# Nanobody mutations against a bacterial polyvinylalcohol dehydrogenase

A lone tyrosine stands out among the aliphatic side chains and polar loops of this site on bacterial polyvinylalcohol dehydrogenase. The binder is a 119-residue nanobody. All structures and effects on binding described here come from computation, not experiment.

Target, possibly one domain of the enzyme: MVSHHGGYIIHDGHIYGNHNNGWACLKLDSGEVMWSEKGVGKGSLCYADGMLYTFSEKGGKVGLVTATPDRFEMNGEFSVQGSAQSWAHPVVTGGRLYLRYADNLYCYDVKAH

Starting nanobody: EVQLVESGGGVVQPGGSLRLSCAASGSVDNVFLKAWYRQAPGKQRELVALIFDSGGILSADSVKGRFTISRVNAKDTVYLQMNSLRPEDTALYYCYMFGDYDDETYGYWGQGTLVTVSS

A model of the two together, with the target as the first chain:
């Protein structure tokens, strides 16, 4: 199980994470802020295969953000109706992303094809 | 306007210790990470150590076991305890803080404090 509570990922020399008002990318070696955008709002984060899976701590929103320093690029956004447990512990293993919403378990194939 | 002020630099013998301090002189709404960078003459600036608001720490391999970053939660303050100093640690050390101000997000830099390690 991988936990990203606190919302920070280091990938390819960059930090991706949230702050109170959104999400940001910083260049690790220089501290340069590459971008900062509100997105779905702060929460938790996991990374797989070039994609950041951002989970809002409010409202059950999920945003799919390209893991690149070039720009903030949200590839999709959806809301999930359910309990507060919809924020708990996204898991990436074996090239799949597992999400729990209320009474449902979702599985996405995140391997490059 | 936020200004970061470093202190604690100086000249020290190899094997010695120094403690760097950094404090913000203005108002920052939220600070999400604090870091120390360094730059030796003719070299690229490099990360020394970083601490997230969650308490997570990242340190450069070259300083692990010798340098310790820490913070004071009640203040926008960060420290770097430097032990077992070596001549290759000679550099200008910069404080860095990443935080929100109003609706914008900024990286804040200090002016730097010089550390010289010489025999």
């Amino acid at each position: 199980m991988v936990s990203h509570h606190g919302g920070y990922i280091i990938h390819d020399g960059h930090i991706y994470g949230n702050h109170n008002n959104g999400w940001a990318c910083l260049k690790l070696d220089s501290g340069e802020v590459m971008w900062s955008e509100k997105g779905v709002g702060k929460g938790s984060l996991c990374y797989a295969d070039g994609m950041l899976y951002t989970f809002s701590e409010k409202g059950g929103k999920v945003g799919l953000v390209t893991a690149t320093p070039d720009r903030f690029e949200m590839n999709g956004e959806f809301s999930v109706q359910g309990s507060a447990q919809s924020w708990a512990h996204p898991v990436v293993t074996g090239g799949r992303l597992y999400l729990r919403y209320a009474d449902n378990l979702y599985c996405y194939d995140v391997k490059a094809h | 306007e936020v200004q970061l002020v470093e202190s604690g630099g100086g000249v020290v013998q190899p094997g010695g210790s120094l403690r760097l301090s950094c404090a913000a002189s203005g108002s920052v709404d939220n600070v999400f990470l604090k870091a120390w960078y360094r730059q030796a003459p003719g070299k690229q600036r490099e990360l020394v150590a970083l601490i997230f608001d969650s308490g997570g720490i990242l340190s450069a391999d070259s300083v692990k076991g010798r340098f310790t970053i820490s913070r004071v939660n009640a203040k926008d303050t960060v420290y770097l305890q430097m032990n077992s100093l070596r001549p290759e640690d000679t550099a200008l050390y910069y404080c860095y803080m990443f935080g929100d101000y109003d609706d914008e997000t900024y990286g804040y830099w200090g002016q730097g404090t010089l550390v010289t390690v010489s025999s």

Numbering is sequential along each chain and follows no antibody scheme. Every mutation is in the binder, and each trial modifies the running best, initially the starting nanobody.

## Trial 1: F52P/L58G

In the binder's CDR2, Phe52 rests against target Tyr8 and Ile15, and Leu58 against target Leu28. With both replaced, the variant is far less likely to bind, by the model. No reliable pose emerges. Losing two hydrophobic side chains could explain this, as could backbone strain from proline.

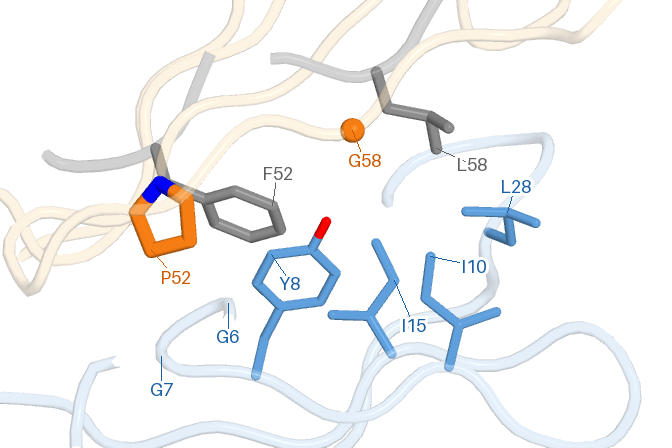
F52P/L58G near target Tyr8, Ile15 and Leu28, with old side chains gray, new ones orange and target residues blue. Dashes in these pictures mark polar contacts in a single prediction; the discussion ignores those that don't recur across predictions.

## Trial 2: N30G/L33T/F52D

Phe52 changes along with two CDR1 residues: Asn30, which grazes target Asn20, and Leu33, which grazes target Ile15 and Leu26. Predicted binding is much weaker. The complex cannot be placed with confidence, though a charged aspartate is plausibly a poor partner for nonpolar Ile15.

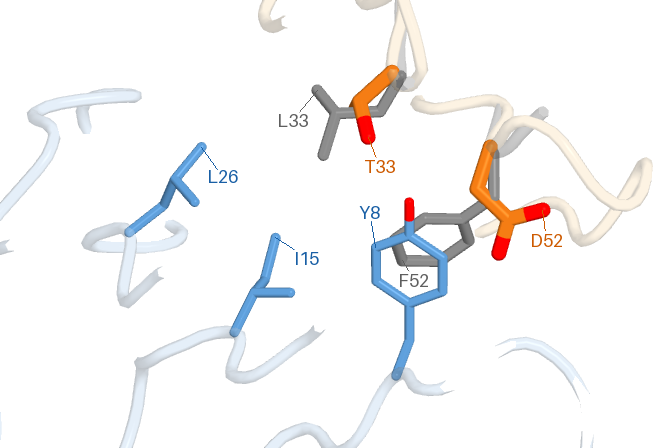
F52D/L33T laid onto the earlier pose, beside target Tyr8, Ile15 and Leu26.

## Trial 3: F52I/Y96D

Isoleucine replaces the ring at 52, and aspartate replaces CDR3 Tyr96, which touches target Leu26 and Gly31 and hydrogen-bonds to the Gly31 backbone. The model rates binding far less likely. Again the pose is uncertain, and either lost aromatic could be responsible.

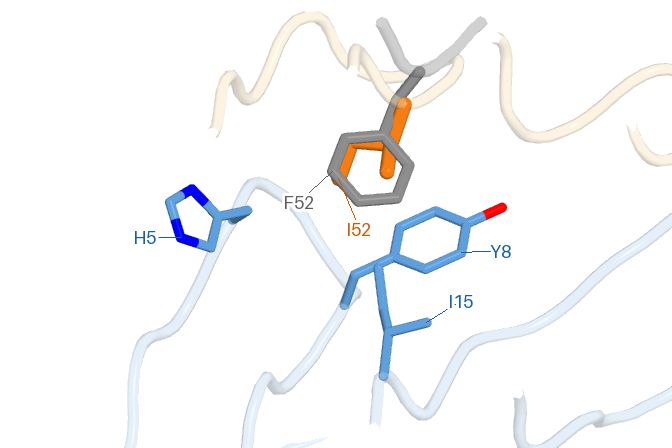
F52I beside target His5, Tyr8 and Ile15.

## Trial 4: L58Y/D100S

Binder Leu58 contacts target Leu28, while Asp100 in CDR3 only skims the target loop of His19, Asn20 and Asn21. The variant is predicted to bind more tightly and becomes the running best. Tyr58 reaches target Ile10 as well as Leu28, and Ser100 settles against Asn20. Broader hydrophobic cover and a smaller, neutral residue at the loop may both contribute.

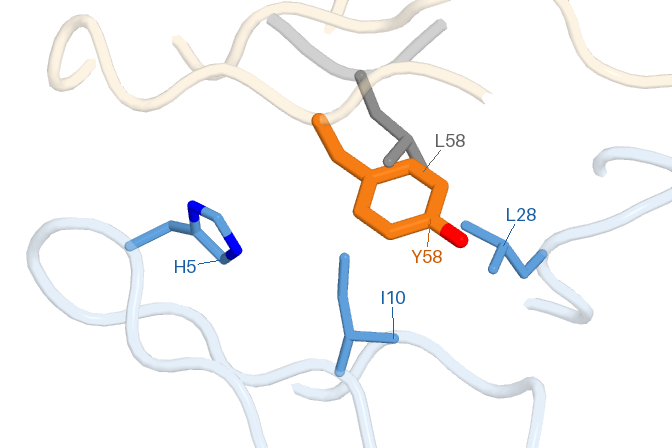
L58Y with target His5, Ile10 and Leu28.

## Trial 5: F32M/Y96K

In the running best, CDR1 Phe32 lies against target Tyr8 and His19, and Tyr96 bonds to the target Gly31 backbone. The pair of mutations weakens predicted binding. Met32 contacts target Gly17, Asn18 and His19, while Lys96 touches Gly31 without the hydrogen bond. Binder Phe52 and Ser54 also lose contact with target His5, so the cost may be spread across the interface.

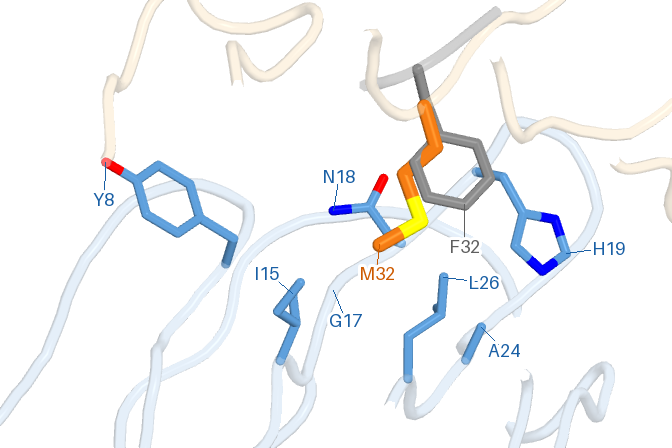
F32M among target Tyr8, Gly17, Asn18 and His19.

## Trial 6: F32G/F52A

Two binder rings are removed: Phe32, on target Tyr8 and His19, and Phe52, now on His5, Tyr8 and Ile15. By the model, binding becomes far less likely. Gly32 makes no lasting contact, Ala52 keeps only Tyr8, and binder Ser54 loses its bond to the His5 backbone. New contacts elsewhere apparently cannot replace the lost packing.

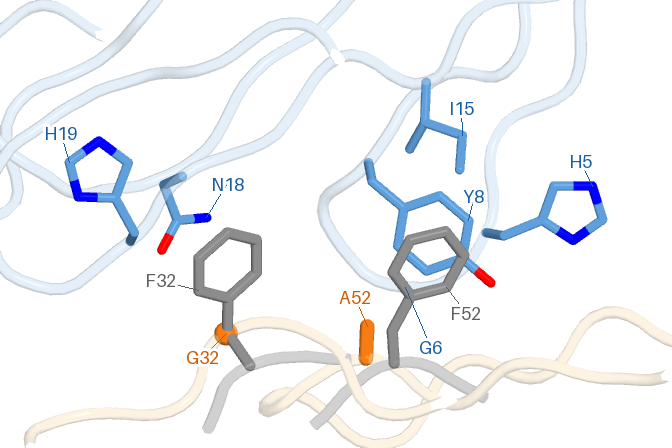
F32G/F52A near target His5, Tyr8, Ile15 and His19.

## Trial 7: F52S

Phe52 alone changes, exchanging the ring that spans target His5, Tyr8 and Ile15 for a small polar group. This variant is predicted to bind more weakly. Ser52 touches only Tyr8, and binder Ser54 lets go of target His5 and Gly6. The ring therefore seems both to cover Ile15 and to position the neighboring part of CDR2.

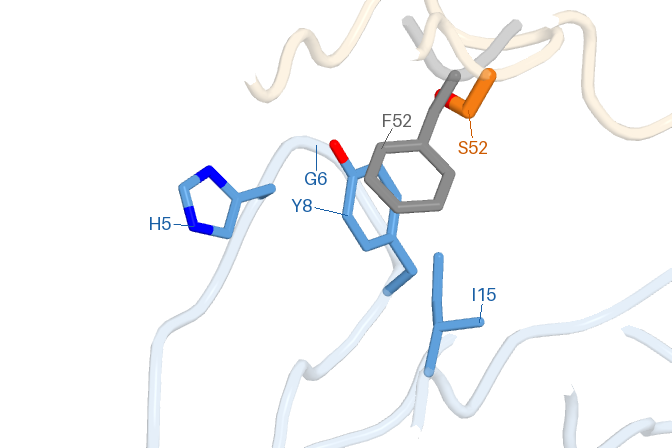
F52S with target His5, Gly6, Tyr8 and Ile15.

## Trial 8: F32Q/L33F/F52V

These mutations replace Phe32, on target Tyr8 and His19; Leu33, at the edge of Ile15 and Leu26; and Phe52, on His5, Tyr8 and Ile15. The result is less likely to bind, by the model. Gln32 retains His19, Phe33 meets Leu26, and Val52 retains only Tyr8, while binder Ser54 loses its His5 bond. Valine's contacts resemble serine's, suggesting that position 52 needs reach as well as hydrophobicity.

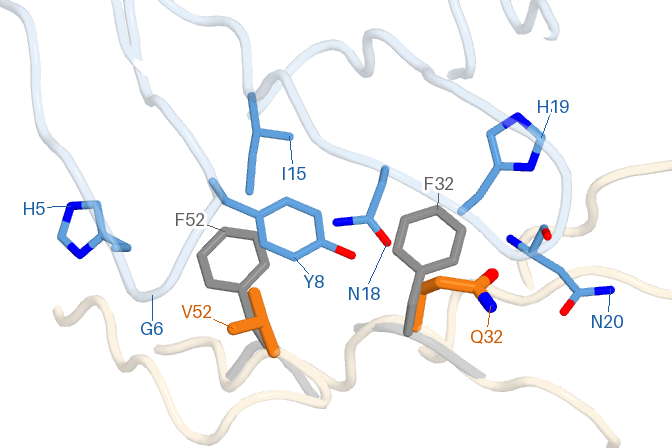
F32Q/F52V near target His5, Tyr8, Ile15 and His19.

## Trial 9: F52Y

A single hydroxyl is added to the binder ring that contacts target His5, Tyr8 and Ile15. Weaker binding is predicted. Tyr52 stays on Tyr8 and hydrogen-bonds to the target Asn18 backbone, but leaves His5 and Ile15. Satisfying the hydroxyl probably draws the ring from its hydrophobic seat, at a cost the new bond does not repay.

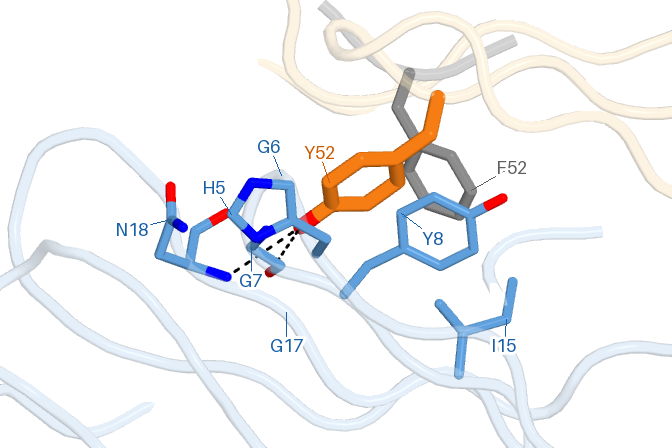
F52Y with target His5, Tyr8, Ile15 and Asn18.

## Trial 10: F32Y/Y58G/S100D

Binder Phe32 contacts target Tyr8 and His19, Tyr58 covers Ile10 and Leu28, and Ser100 touches Asn20. Changing all three makes binding less likely in the model. Tyr32 lies on His19 and Asn20 and bonds to the Asn20 backbone, but Gly58 has no stable contact, Asp100 only brushes the loop, and binder Asn30 loses its bond to Asn20. Uncovering Ile10 and Leu28 is one plausible cause.

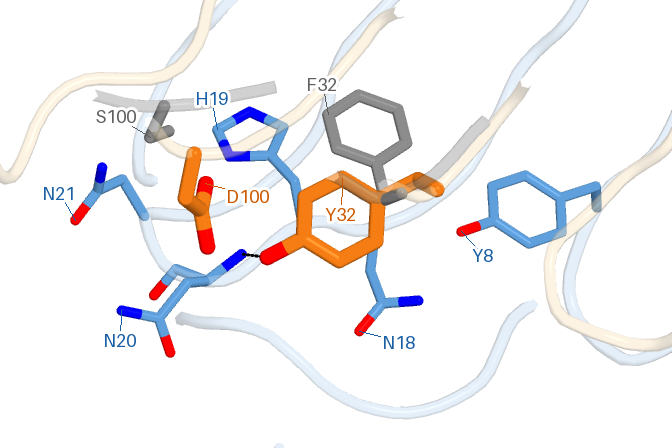
F32Y/S100D near target Tyr8, His19, Asn20 and Asn21.

## Trial 11: D102G

Asp102, in the binder's CDR3, has no persistent contact with the target. Predicted binding is essentially unchanged, and the mutation is not kept. Gly102 is likewise out of contact, which fits the neutral result, although binder Tyr58 picks up target His5.

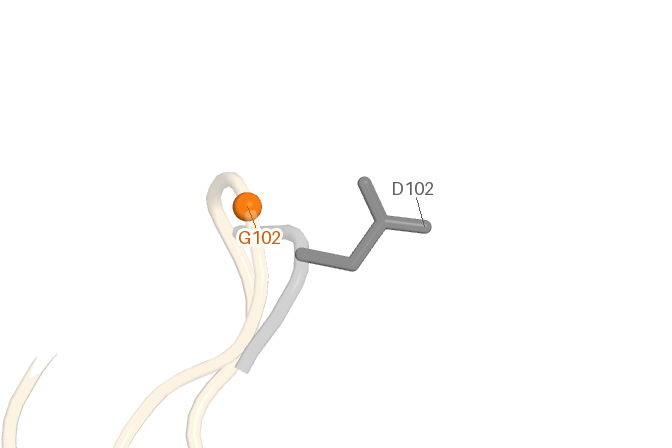
D102G, with no target residue close enough to draw.

## Trial 12: L33F/Y58S/F98Y

Binder Leu33 grazes target Ile15 and Leu26, Tyr58 covers Ile10 and Leu28, and CDR3 Phe98 sits on Ala24, Leu26 and Val33. The triple mutant is expected to bind more weakly. Phe33 engages Ile15 and Leu26, and Tyr98 keeps its predecessor's partners, but Ser58 scarcely reaches His5 and Ile10. The contacts point to lost bulk at 58, without excluding the other mutations.

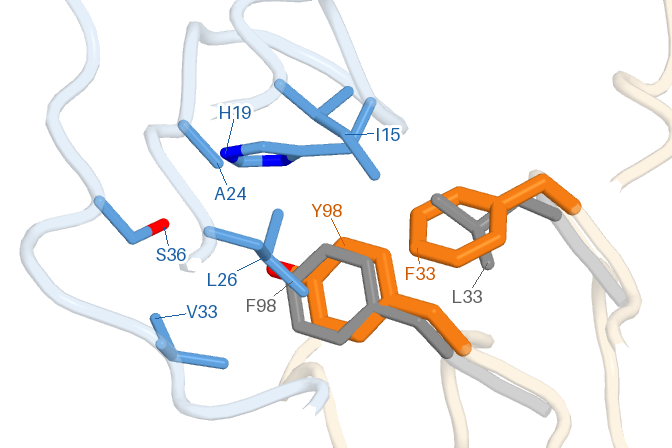
L33F/F98Y against target Ile15, Ala24, Leu26 and Val33.

## Trial 13: D29E/G56D/I57L

CDR1 Asp29 of the binder makes no steady contact, and CDR2 Gly56 and Ile57 merely brush target His5. The model finds the variant about as likely to bind, so the running best stands. Asp56 touches and hydrogen-bonds to target Tyr8, while Glu29 and Leu57 stay clear. Binder Phe52 and Ser54 lose their hold on His5, so gains and losses may cancel.

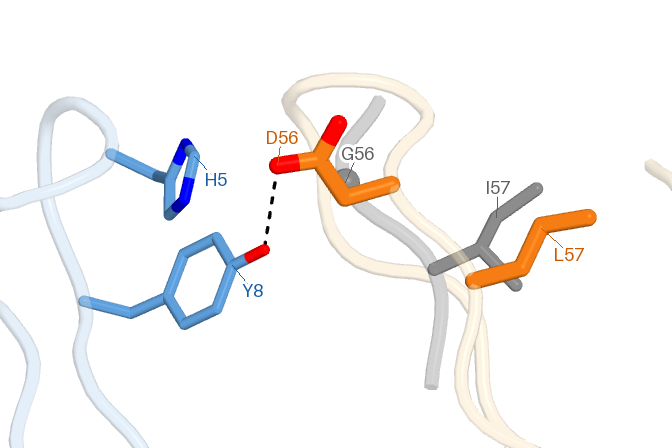
G56D/I57L beside target His5 and Tyr8.

## Trial 14: L33M/Y58L/S100T

Leucine returns in place of Tyr58, which covers target Ile10 and Leu28. Leu33, near target Ile15 and Leu26, and Ser100, on Asn20, also change. Predicted binding holds about level, and nothing is carried forward. Leu58 keeps only Leu28, while Met33 and Thr100 make glancing contacts. Covering Leu28 may be enough at 58, which cautions against crediting tyrosine alone for trial 4.

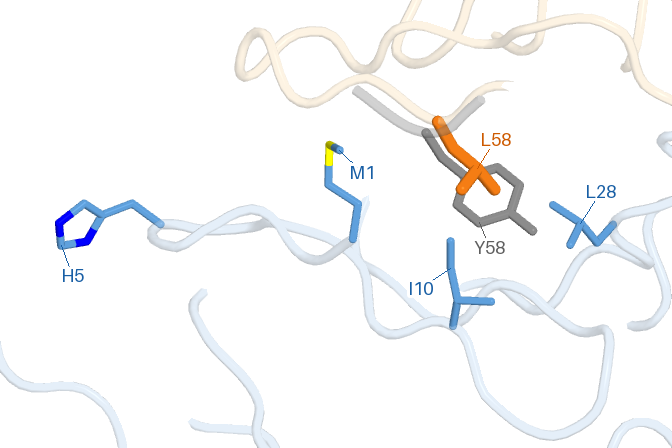
Y58L with target His5, Ile10 and Leu28.

## Trial 15: G107V

Gly107, late in the binder's CDR3, has no regular target partner. With valine there, the design is more likely to bind, by the model, and becomes the running best. Val107 makes only slight contact with target Val33, which hardly explains the gain. A branched residue might also steady the loop.

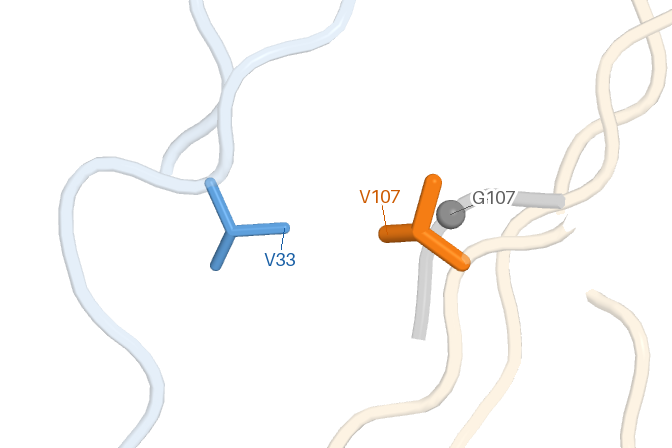
G107V beside target Val33.

## Trial 16: N30Q/F32Y/F52Q

In the new running best, Asn30 hydrogen-bonds to target Asn20, Phe32 rests on His19 and Asn20, and Phe52 spans His5, Tyr8 and Ile15. Replacing them lowers predicted affinity. Tyr32 adds a bond to the Asn20 backbone, but Gln30 disengages, Gln52 keeps only Tyr8, and binder Asp53 loses its bond to Tyr8. The pattern at 52 echoes earlier replacements and may again account for the loss.

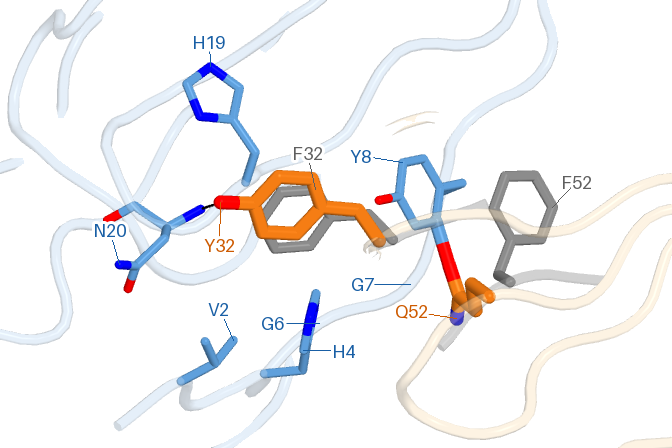
F32Y/F52Q near target Tyr8, His19 and Asn20.

## Trial 17: D102G

This mutation recurs with Val107 present and Asp102 still clear of the target. The model sees no appreciable difference in binding, and the running best is retained. Gly102 just grazes target Asn21, apparently too lightly to matter.

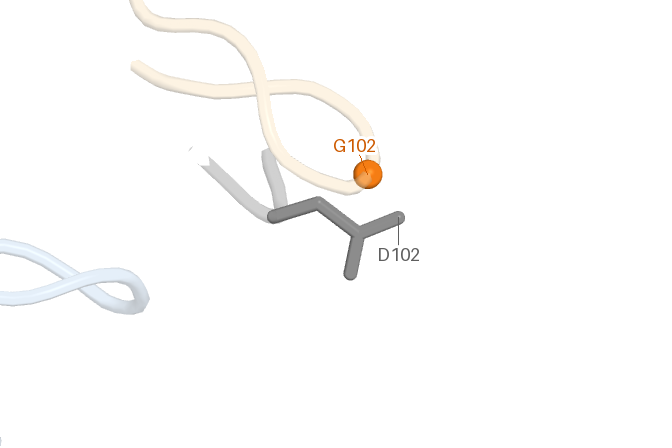
D102G, with the old binder laid onto the new pose and no target residue close enough to draw.

## Trial 18: N30Q/L50P/D102N

Binder Asn30 bonds to target Asn20, CDR2 Leu50 skims Ile15 and Leu28, and Asp102 is free. Together the mutations are predicted to weaken binding. Gln30 preserves the Asn20 bond, while Pro50 and Asn102 make no lasting contact. Target Tyr8 gains a bond to the binder's Phe32 backbone but loses one to Asp53. Proline may distort the strand leading to Phe52, though its effect is not isolated.

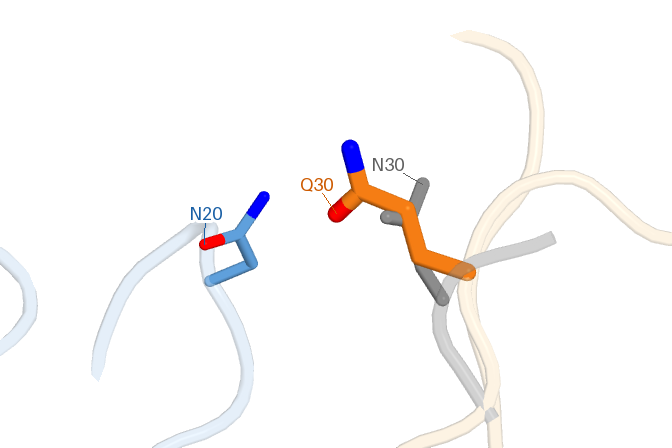
N30Q beside target Asn20.

## Trial 19: F32H/L33I/D102G

Binder Phe32 lies on target His19 and Asn20, Leu33 grazes Ile15 and Leu26, and Asp102 remains out of contact. This combination is predicted to bind more tightly and takes over as the running best. His32 keeps His19, Ile33 nestles against Ile15 and Leu26, and the Gly102 backbone bonds to Asn20 and Asn21. Binder Ser100 and Asp103 add bonds to the same loop, and Phe52 gains target Ile10, although Phe98 leaves Ala24. Since D102G alone was neutral twice, any benefit from it probably depends on the CDR1 changes, perhaps because the smaller histidine lets CDR3 approach.

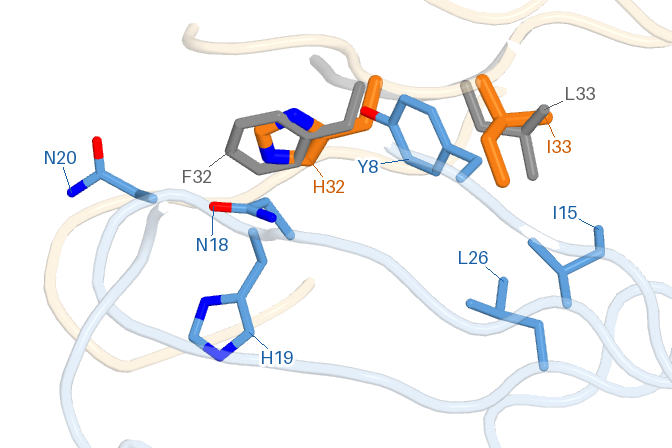
F32H/L33I among target Ile15, His19, Asn20 and Leu26.

## The resulting design

The best design overall carries F32H/L33I/L58Y/D100S/D102G/G107V. It has a confidently modelled interface and is predicted to bind far more tightly than the starting nanobody.

Final sequence: EVQLVESGGGVVQPGGSLRLSCAASGSVDNVHIKAWYRQAPGKQRELVALIFDSGGIYSADSVKGRFTISRVNAKDTVYLQMNSLRPEDTALYYCYMFGSYGDETYVYWGQGTLVTVSS

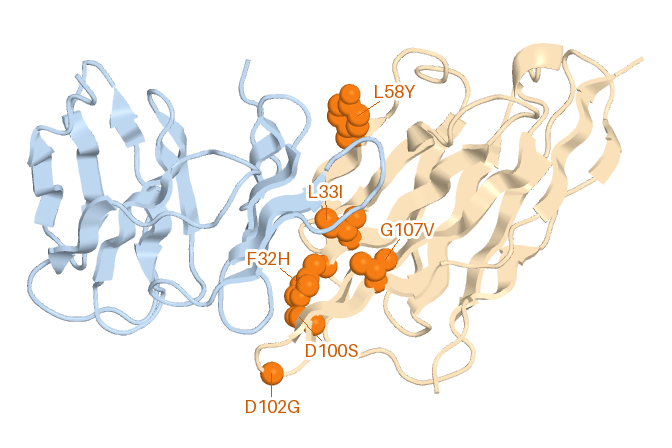
The final complex, with the target pale blue, the binder pale orange and side chains that differ from the start as orange spheres.

## What the predictions favor

The predictions favor hydrophobic cover over the target's strands. The clearest case is binder Phe52, on target His5, Tyr8, Ile10 and Ile15: every variant replacing it fares worse, including serine and tyrosine alone. Position 58 appears to need a sizeable side chain, tyrosine or leucine, over target Leu28. Binder Ile33 and Phe98 share target Leu26, and valine is preferred to glycine at 107.

Around this core, the favored design offers hydrogen bonds. Binder Asn30, Ser100, Gly102 and Asp103 engage target Asn20 and Asn21, while His32 rests on His19. Binder Asp53 bonds to target Tyr8, and Ser54 to the His5 and Gly6 backbone. Binder Tyr96 and the untested framework residue Tyr37 bond to the target's Gly31 backbone.

On these predictions, avoid shrinking Phe52 or making it polar, even to gain a hydrogen bond. Glycine or serine at 58, charged residues at 96 and proline in CDR2 also look unfavorable, although each appears only alongside other mutations.